# Side-chain changes at an antibody interface with ClpS

The target was the ATP-dependent Clp protease adapter protein ClpS from Treponema denticola: MELKKQAQKGTIISEKFIEPENYRVILLNDDFTPMDFVVAVLISIFNKSQEEAETLMFKVHKTGQASVGIYVYDIATTKCFQVLTAAKNNNFPLQCKVEKV

The starting binder was an antibody Fv: VH: EVQLVQSGAEVKKPGASVKVSCKASGYTFTRSRMHWVRQAPGQGLEWIGGIIIQLAYTKYRQKFQGRVTMTADTSTSTVYMELSSLRSEDTAVYYCAREGLDSSSPDYVNALDVWGQGTLVTVSS VL: DVQVTQSPSSLSASVGDRVTITCRSSQSTDYGNGKNRLSWYLHKPGKAPQLLIYEASNRASGVPDRFSGSGSGTDFTLTISSLQPEDFATYYCMQTYLFQGTFGQGTKVEIK

The site was largely helical. Target Asp36 lay amid nonpolar residues, including Met35, Phe37 and Ala40, with Glu54 and Phe58 toward the light chain and Asn89, Asn90 and Asn91 toward the heavy chain. Below, antibody residues are marked heavy or light and numbered sequentially along each chain; unmarked residues belong to ClpS. Every structure and effect on binding described here came from computation rather than experiment.

## The heavy-chain loops around Asp36

The first candidate changed heavy arginine 33 to leucine in CDR-H1, where the arginine formed a salt bridge with Asp36. Predicted binding was greatly reduced, and the starting antibody remained the working design. The candidate could not be placed reliably on the target, suggesting that the charge pair, which leucine cannot supply, anchored the complex.

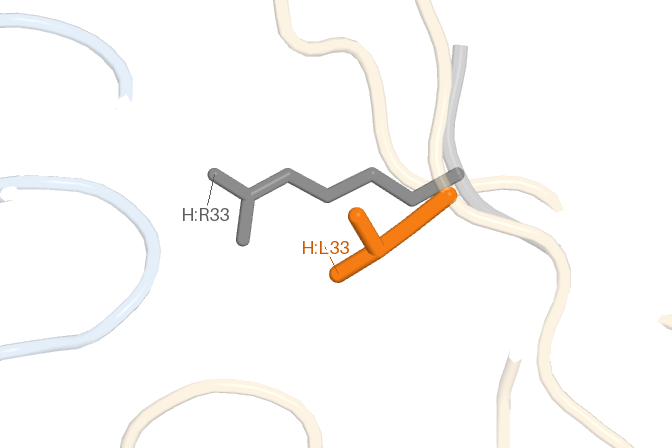
Heavy arginine 33 (gray) to leucine (orange), with the old binder overlaid on the new pose and no target residue (otherwise blue) near enough to draw. These views use one predicted model apiece and draw its polar contacts as dashes; the description keeps to bonds found in a majority of the models.

In CDR-H3, heavy asparagine 110, which only grazed Asp36, was changed to histidine. The change was predicted to be neutral and was not kept. Histidine stayed equally peripheral. Heavy Ser103 gained a backbone hydrogen bond to Asn91, perhaps offsetting packing lost at Phe32, Met35 and Phe58.

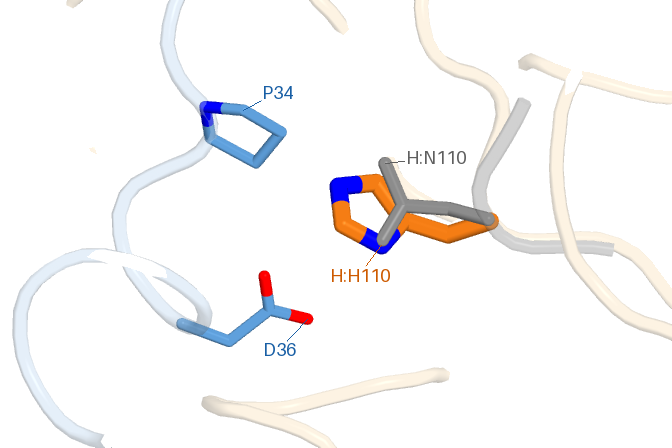
Heavy asparagine 110 to histidine, beside target Pro34 and Asp36.

Two CDR-H2 changes came together: heavy glutamine 54 to alanine and heavy tyrosine 57 to phenylalanine. The glutamine had rested against Asn89, while the tyrosine contacted Ala40 and Ile43 and hydrogen-bonded to Gln50. This candidate was predicted to bind more tightly and became the working design. Phenylalanine retained the nonpolar contacts without the hydrogen bond, and alanine lightly brushed Ala86, Asn89 and Asn90. Heavy Arg31 now met Asn90 and heavy Ile52 met Phe37, although contacts with Phe32 and Met57 were lost. Smaller side chains may have let the loop settle better, but neither change was tested alone.

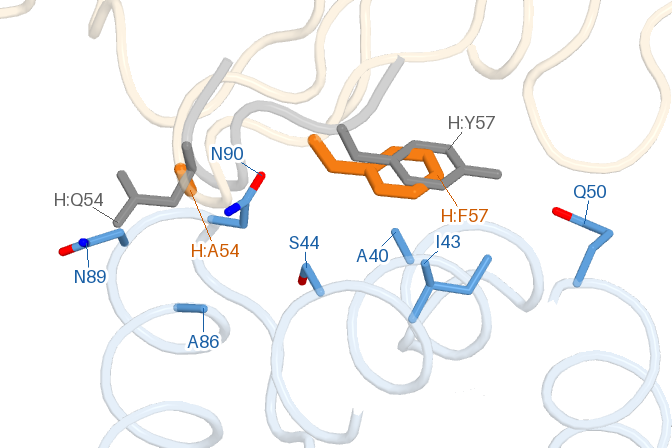
Heavy tyrosine 57 to phenylalanine and heavy glutamine 54 to alanine, with target Ala40, Ile43, Gln50, Asn89 and Asn90.

## The light chain and the central helical surface

The next candidate changed light arginine 37 to tyrosine, light alanine 60 to leucine and light glutamine 100 to valine, one in each light-chain CDR. None of the old residues touched ClpS consistently. Predicted binding was improved, and all three were carried forward. The new residues also lacked steady contacts, but light Gly32 regained a backbone hydrogen bond to His61 and light Leu98 again reached Met57. An indirect effect on loop shape was plausible, though no single change could be credited.

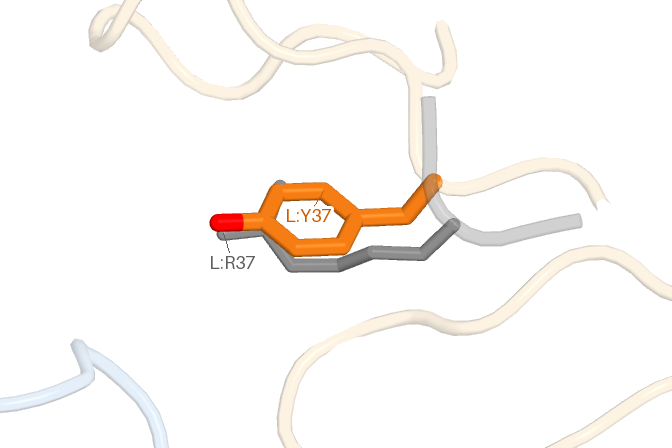
Light arginine 37 to tyrosine, with no target residue close enough to show.

Heavy arginine 33 to glutamine was then combined with two reversions, heavy alanine 54 to glutamine and heavy phenylalanine 57 to tyrosine. The old residues had, respectively, paired with Asp36, skimmed Asn89 and Asn90, and covered Ala40 and Ile43. The combination was expected to reduce affinity sharply and was discarded. No dependable binding geometry emerged. Since the starting antibody had accommodated both restored residues, loss of the arginine was the likeliest cause.

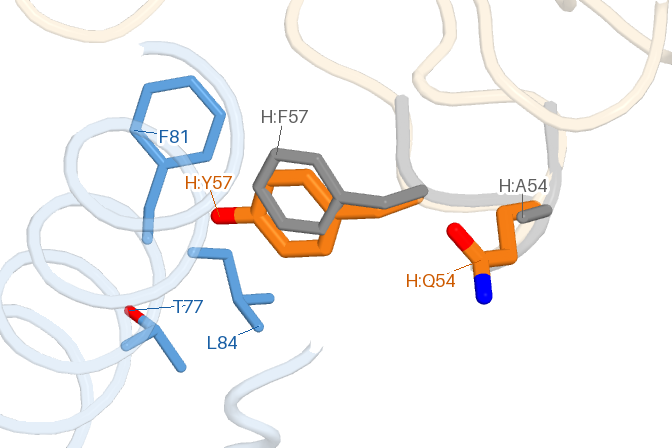
Heavy phenylalanine 57 to tyrosine and heavy alanine 54 to glutamine, with the old binder overlaid on the new pose near target Thr77, Phe81 and Leu84.

Light tyrosine 97, a CDR-L3 residue hydrogen-bonded to Glu54, was changed to lysine. Predicted binding was essentially unchanged, so tyrosine stayed. Despite its complementary charge, lysine found no lasting partner. Other light-chain contacts with Val39, Phe58 and His61 disappeared, possibly balanced by new CDR-H3 contacts with Phe32, Pro34 and Asn91.

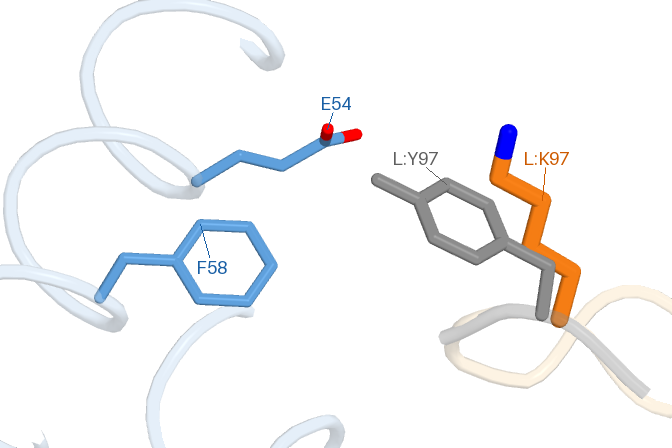
Light tyrosine 97 to lysine, with target Glu54 and Phe58.

Another candidate joined heavy glycine 100 to glutamate, light asparagine 33 to glycine and light leucine 98 to phenylalanine. The original glycine had no steady contact, the asparagine lay against Met35, and the leucine touched Met35, Asp36, Val39, Glu54 and Met57. It was predicted to bind far more weakly and was set aside. Its placement was too uncertain for contacts to explain why. Added negative charge near an acidic site, altered loop flexibility and crowding were all possible.

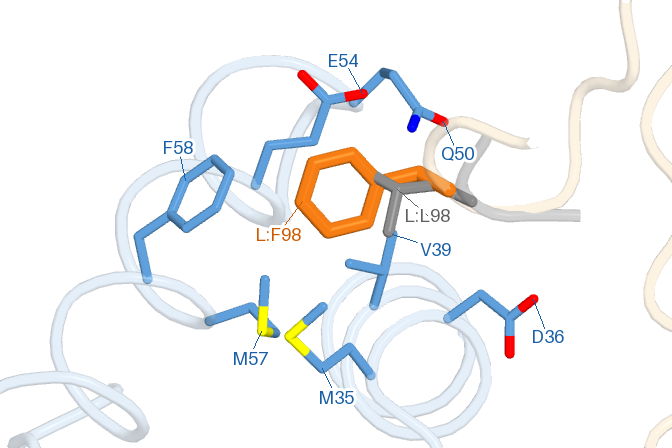
Light leucine 98 to phenylalanine, among target Met35, Asp36, Val39, Glu54, Met57 and Phe58.

## The aromatic patches and their neighbors

In CDR-H3, heavy serine 103, in marginal contact with Asn91, was changed to leucine. Predicted binding improved slightly, and leucine entered the working design. It lay against Phe32 and Phe92, whose rings probably offered a nonpolar surface that the short, polar serine could not exploit.

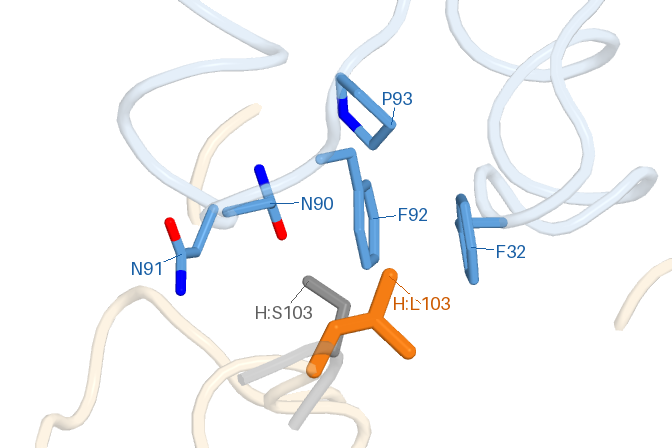
Heavy serine 103 to leucine, with target Phe32, Asn91 and Phe92.

Heavy isoleucine 52, which contacted Phe37 from CDR-H2, was changed to phenylalanine. This was predicted to be neutral and was not adopted. The ring reached Asp36 and Ala40 as well as Phe37, but heavy Leu55 lost Val41 and Ala86, and heavy Arg31 shifted from Asn90 to Asn89. The extra bulk seemed merely to redistribute contacts.

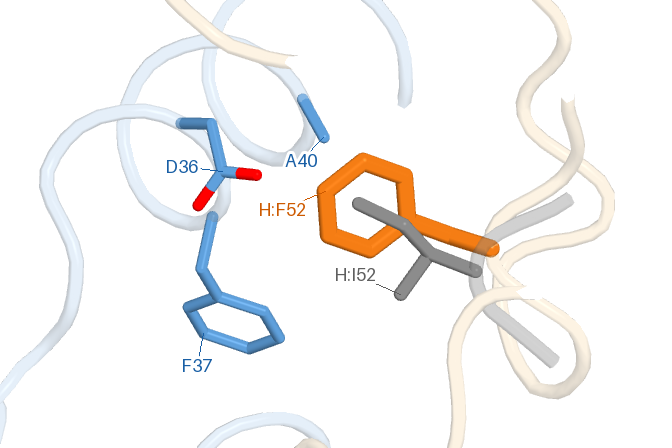
Heavy isoleucine 52 to phenylalanine, beside target Asp36, Phe37 and Ala40.

Heavy arginine 31 to histidine, heavy arginine 33 to histidine and light leucine 98 to arginine were tried together. These replaced, in order, a contact with Asn90 and Asn91, the Asp36 salt bridge, and the packing around Met35, Val39 and Met57. The set was predicted to be strongly deleterious and was dropped. No trustworthy complex was obtained. Mostly uncharged histidine would be a poor partner for Asp36, and arginine might suit the leucine's largely nonpolar surroundings badly, but these effects could not be separated.

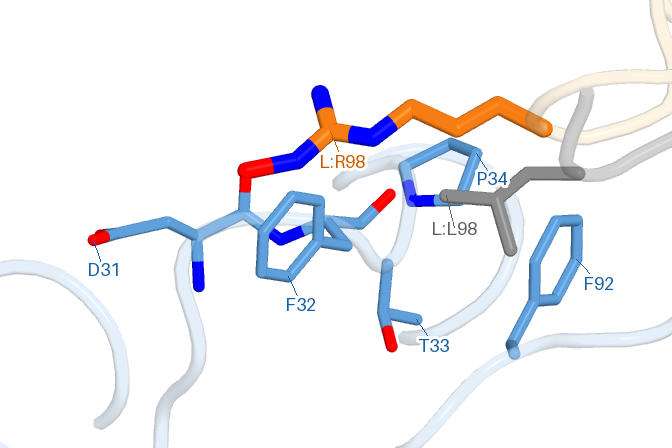
Light leucine 98 to arginine, with the old binder overlaid on the new pose near target Asp31, Phe32, Pro34 and Phe92.

The following candidate changed heavy arginine 33 to tyrosine and heavy phenylalanine 57 to isoleucine, at the positions facing Asp36 and the Ala40–Ile43 patch. Predicted binding fell steeply, leaving the working design as it was. The antibody again had no well-defined placement. Isoleucine may have contributed, but every replacement of heavy Arg33 had shared this result, pointing to the missing salt bridge.

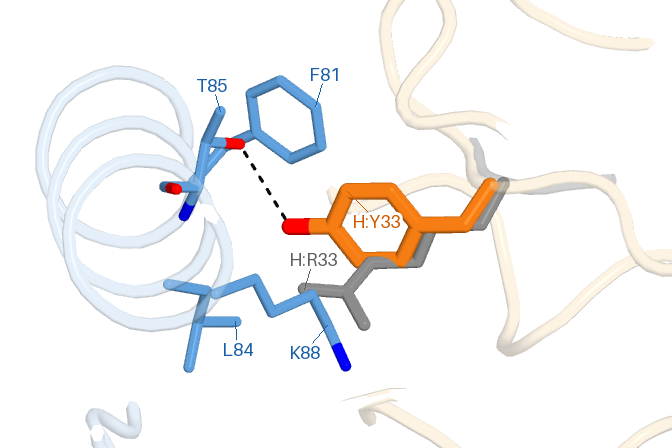
Heavy arginine 33 to tyrosine, with the old binder overlaid on the new pose near target Phe81, Leu84, Thr85 and Lys88.

## The asparagine edge and the CDR3 loops

Heavy arginine 31 to histidine was next made alone, where CDR-H1 leaned on Asn90 and Asn91. It was expected to enhance affinity slightly and was retained. Histidine preserved both contacts, while heavy Ala54 settled against Asn89 and Asn90. The compact ring may have allowed a closer approach to this helix end.

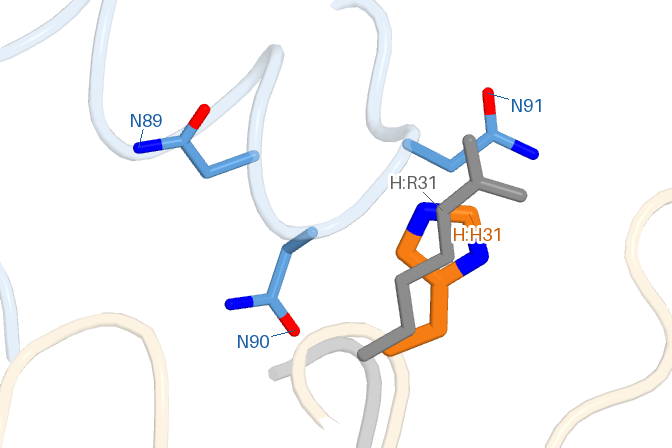
Heavy arginine 31 to histidine, with target Asn89, Asn90 and Asn91.

From that position against Asn90 and Asn91, heavy histidine 31 was changed to lysine. Predicted binding was reduced, and histidine stayed. Lysine touched Asn89 instead, heavy Thr30 lost its hydrogen bond to the Asn89 backbone, and heavy Ala54 lost its packing. A long, flexible cation apparently supported these neighbors less well.

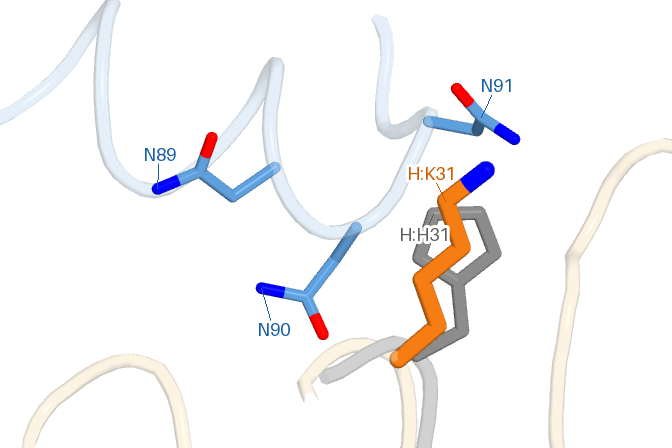
Heavy histidine 31 to lysine, beside target Asn89, Asn90 and Asn91.

Heavy aspartate 107, a CDR-H3 residue without a steady target partner, was changed to leucine. Expected affinity was about the same, and the change was not kept. Heavy Tyr108 gained a hydrogen bond to the Phe32 backbone and light Tyr31 reached Met35, but leucine itself stayed out of contact, which probably limited its influence.

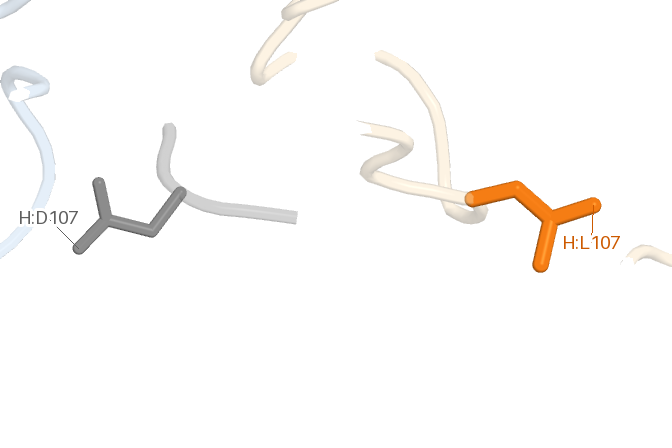
Heavy aspartate 107 to leucine, with the old binder overlaid on the new pose and no target residue near enough to draw.

Light leucine 98 to phenylalanine was then tested by itself, at the CDR-L3 contact with Met35, Asp36, Val39, Glu54 and Met57. The prediction was neutral, so leucine remained. Phenylalanine kept those partners and added Phe58, and light Tyr31 and light Tyr37 met Met35. In apparent exchange, light Tyr31 left Phe58 and light Phe99 left Asp36. This tolerance suggested that the ring alone had not caused the steep predicted loss in the earlier combination.

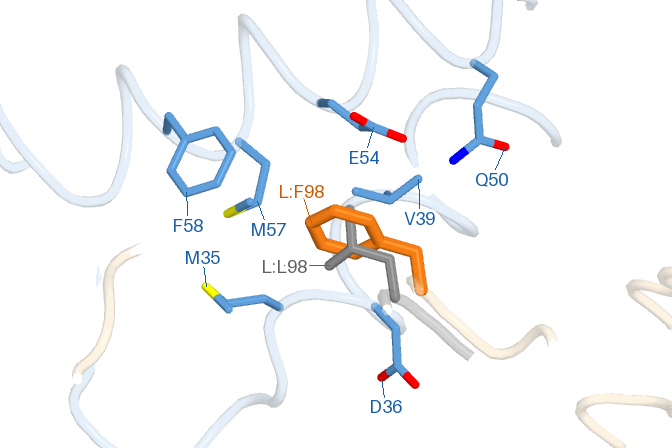
Light leucine 98 to phenylalanine, with target Met35, Asp36, Val39, Glu54, Met57 and Phe58.

A further candidate combined heavy histidine 31 to lysine, heavy proline 106 to serine and light tyrosine 37 to arginine. The histidine had contacted Asn90 and Asn91, the proline Phe32, and the tyrosine nothing consistently. It was predicted to bind more weakly and was not adopted. Lysine kept both asparagine contacts and hydrogen-bonded to Asn91, as did heavy Ser104, while the other new residues had no steady partners. Heavy Thr30 and heavy Ala54 lost the same contacts as with lysine alone, implicating it without excluding the other changes.

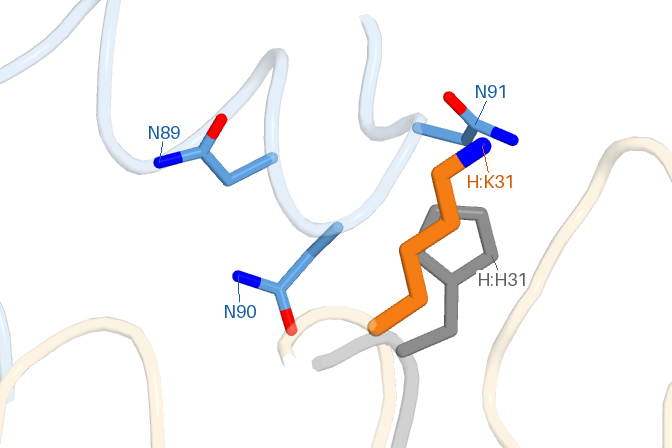
Heavy histidine 31 to lysine, shown with target Asn89, Asn90 and Asn91.

## What ClpS wants from a binder

The best design overall had this sequence: VH: EVQLVQSGAEVKKPGASVKVSCKASGYTFTHSRMHWVRQAPGQGLEWIGGIIIALAFTKYRQKFQGRVTMTADTSTSTVYMELSSLRSEDTAVYYCAREGLDLSSPDYVNALDVWGQGTLVTVSS VL: DVQVTQSPSSLSASVGDRVTITCRSSQSTDYGNGKNYLSWYLHKPGKAPQLLIYEASNRLSGVPDRFSGSGSGTDFTLTISSLQPEDFATYYCMQTYLFVGTFGQGTKVEIK

It carried heavy His31, Ala54, Phe57 and Leu103 with light Tyr37, Leu60 and Val100, and was predicted to bind far more tightly than the starting antibody.

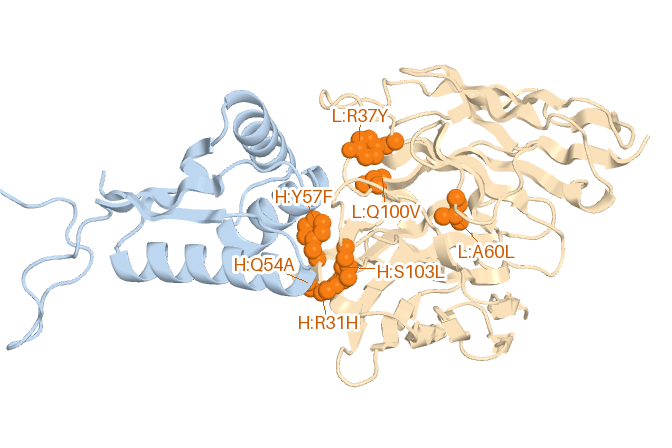
The whole final complex, with ClpS pale blue, the antibody pale orange and side chains that differ from the start as orange spheres.

Above all, the predictions favored arginine at heavy 33, paired with Asp36. Around it they favored nonpolar side chains: heavy Ile52, Leu55 and Phe57 over the target's Phe37, Ala40 and Ile43, and leucine or phenylalanine at light 98 against Met35, Val39 and Met57. At the asparagine edge, histidine was preferred at heavy 31, alongside a small residue at heavy 54, and leucine at heavy 103 added a little near the loop bearing Asn91 and Phe92. The three light-chain changes outside the contact surface helped as a group.

The predictions argued against replacing heavy Arg33 or placing lysine at heavy 31. They offered no reward for enlarging heavy Ile52 or light Leu98 to phenylalanine, where new contacts came at the expense of neighboring ones.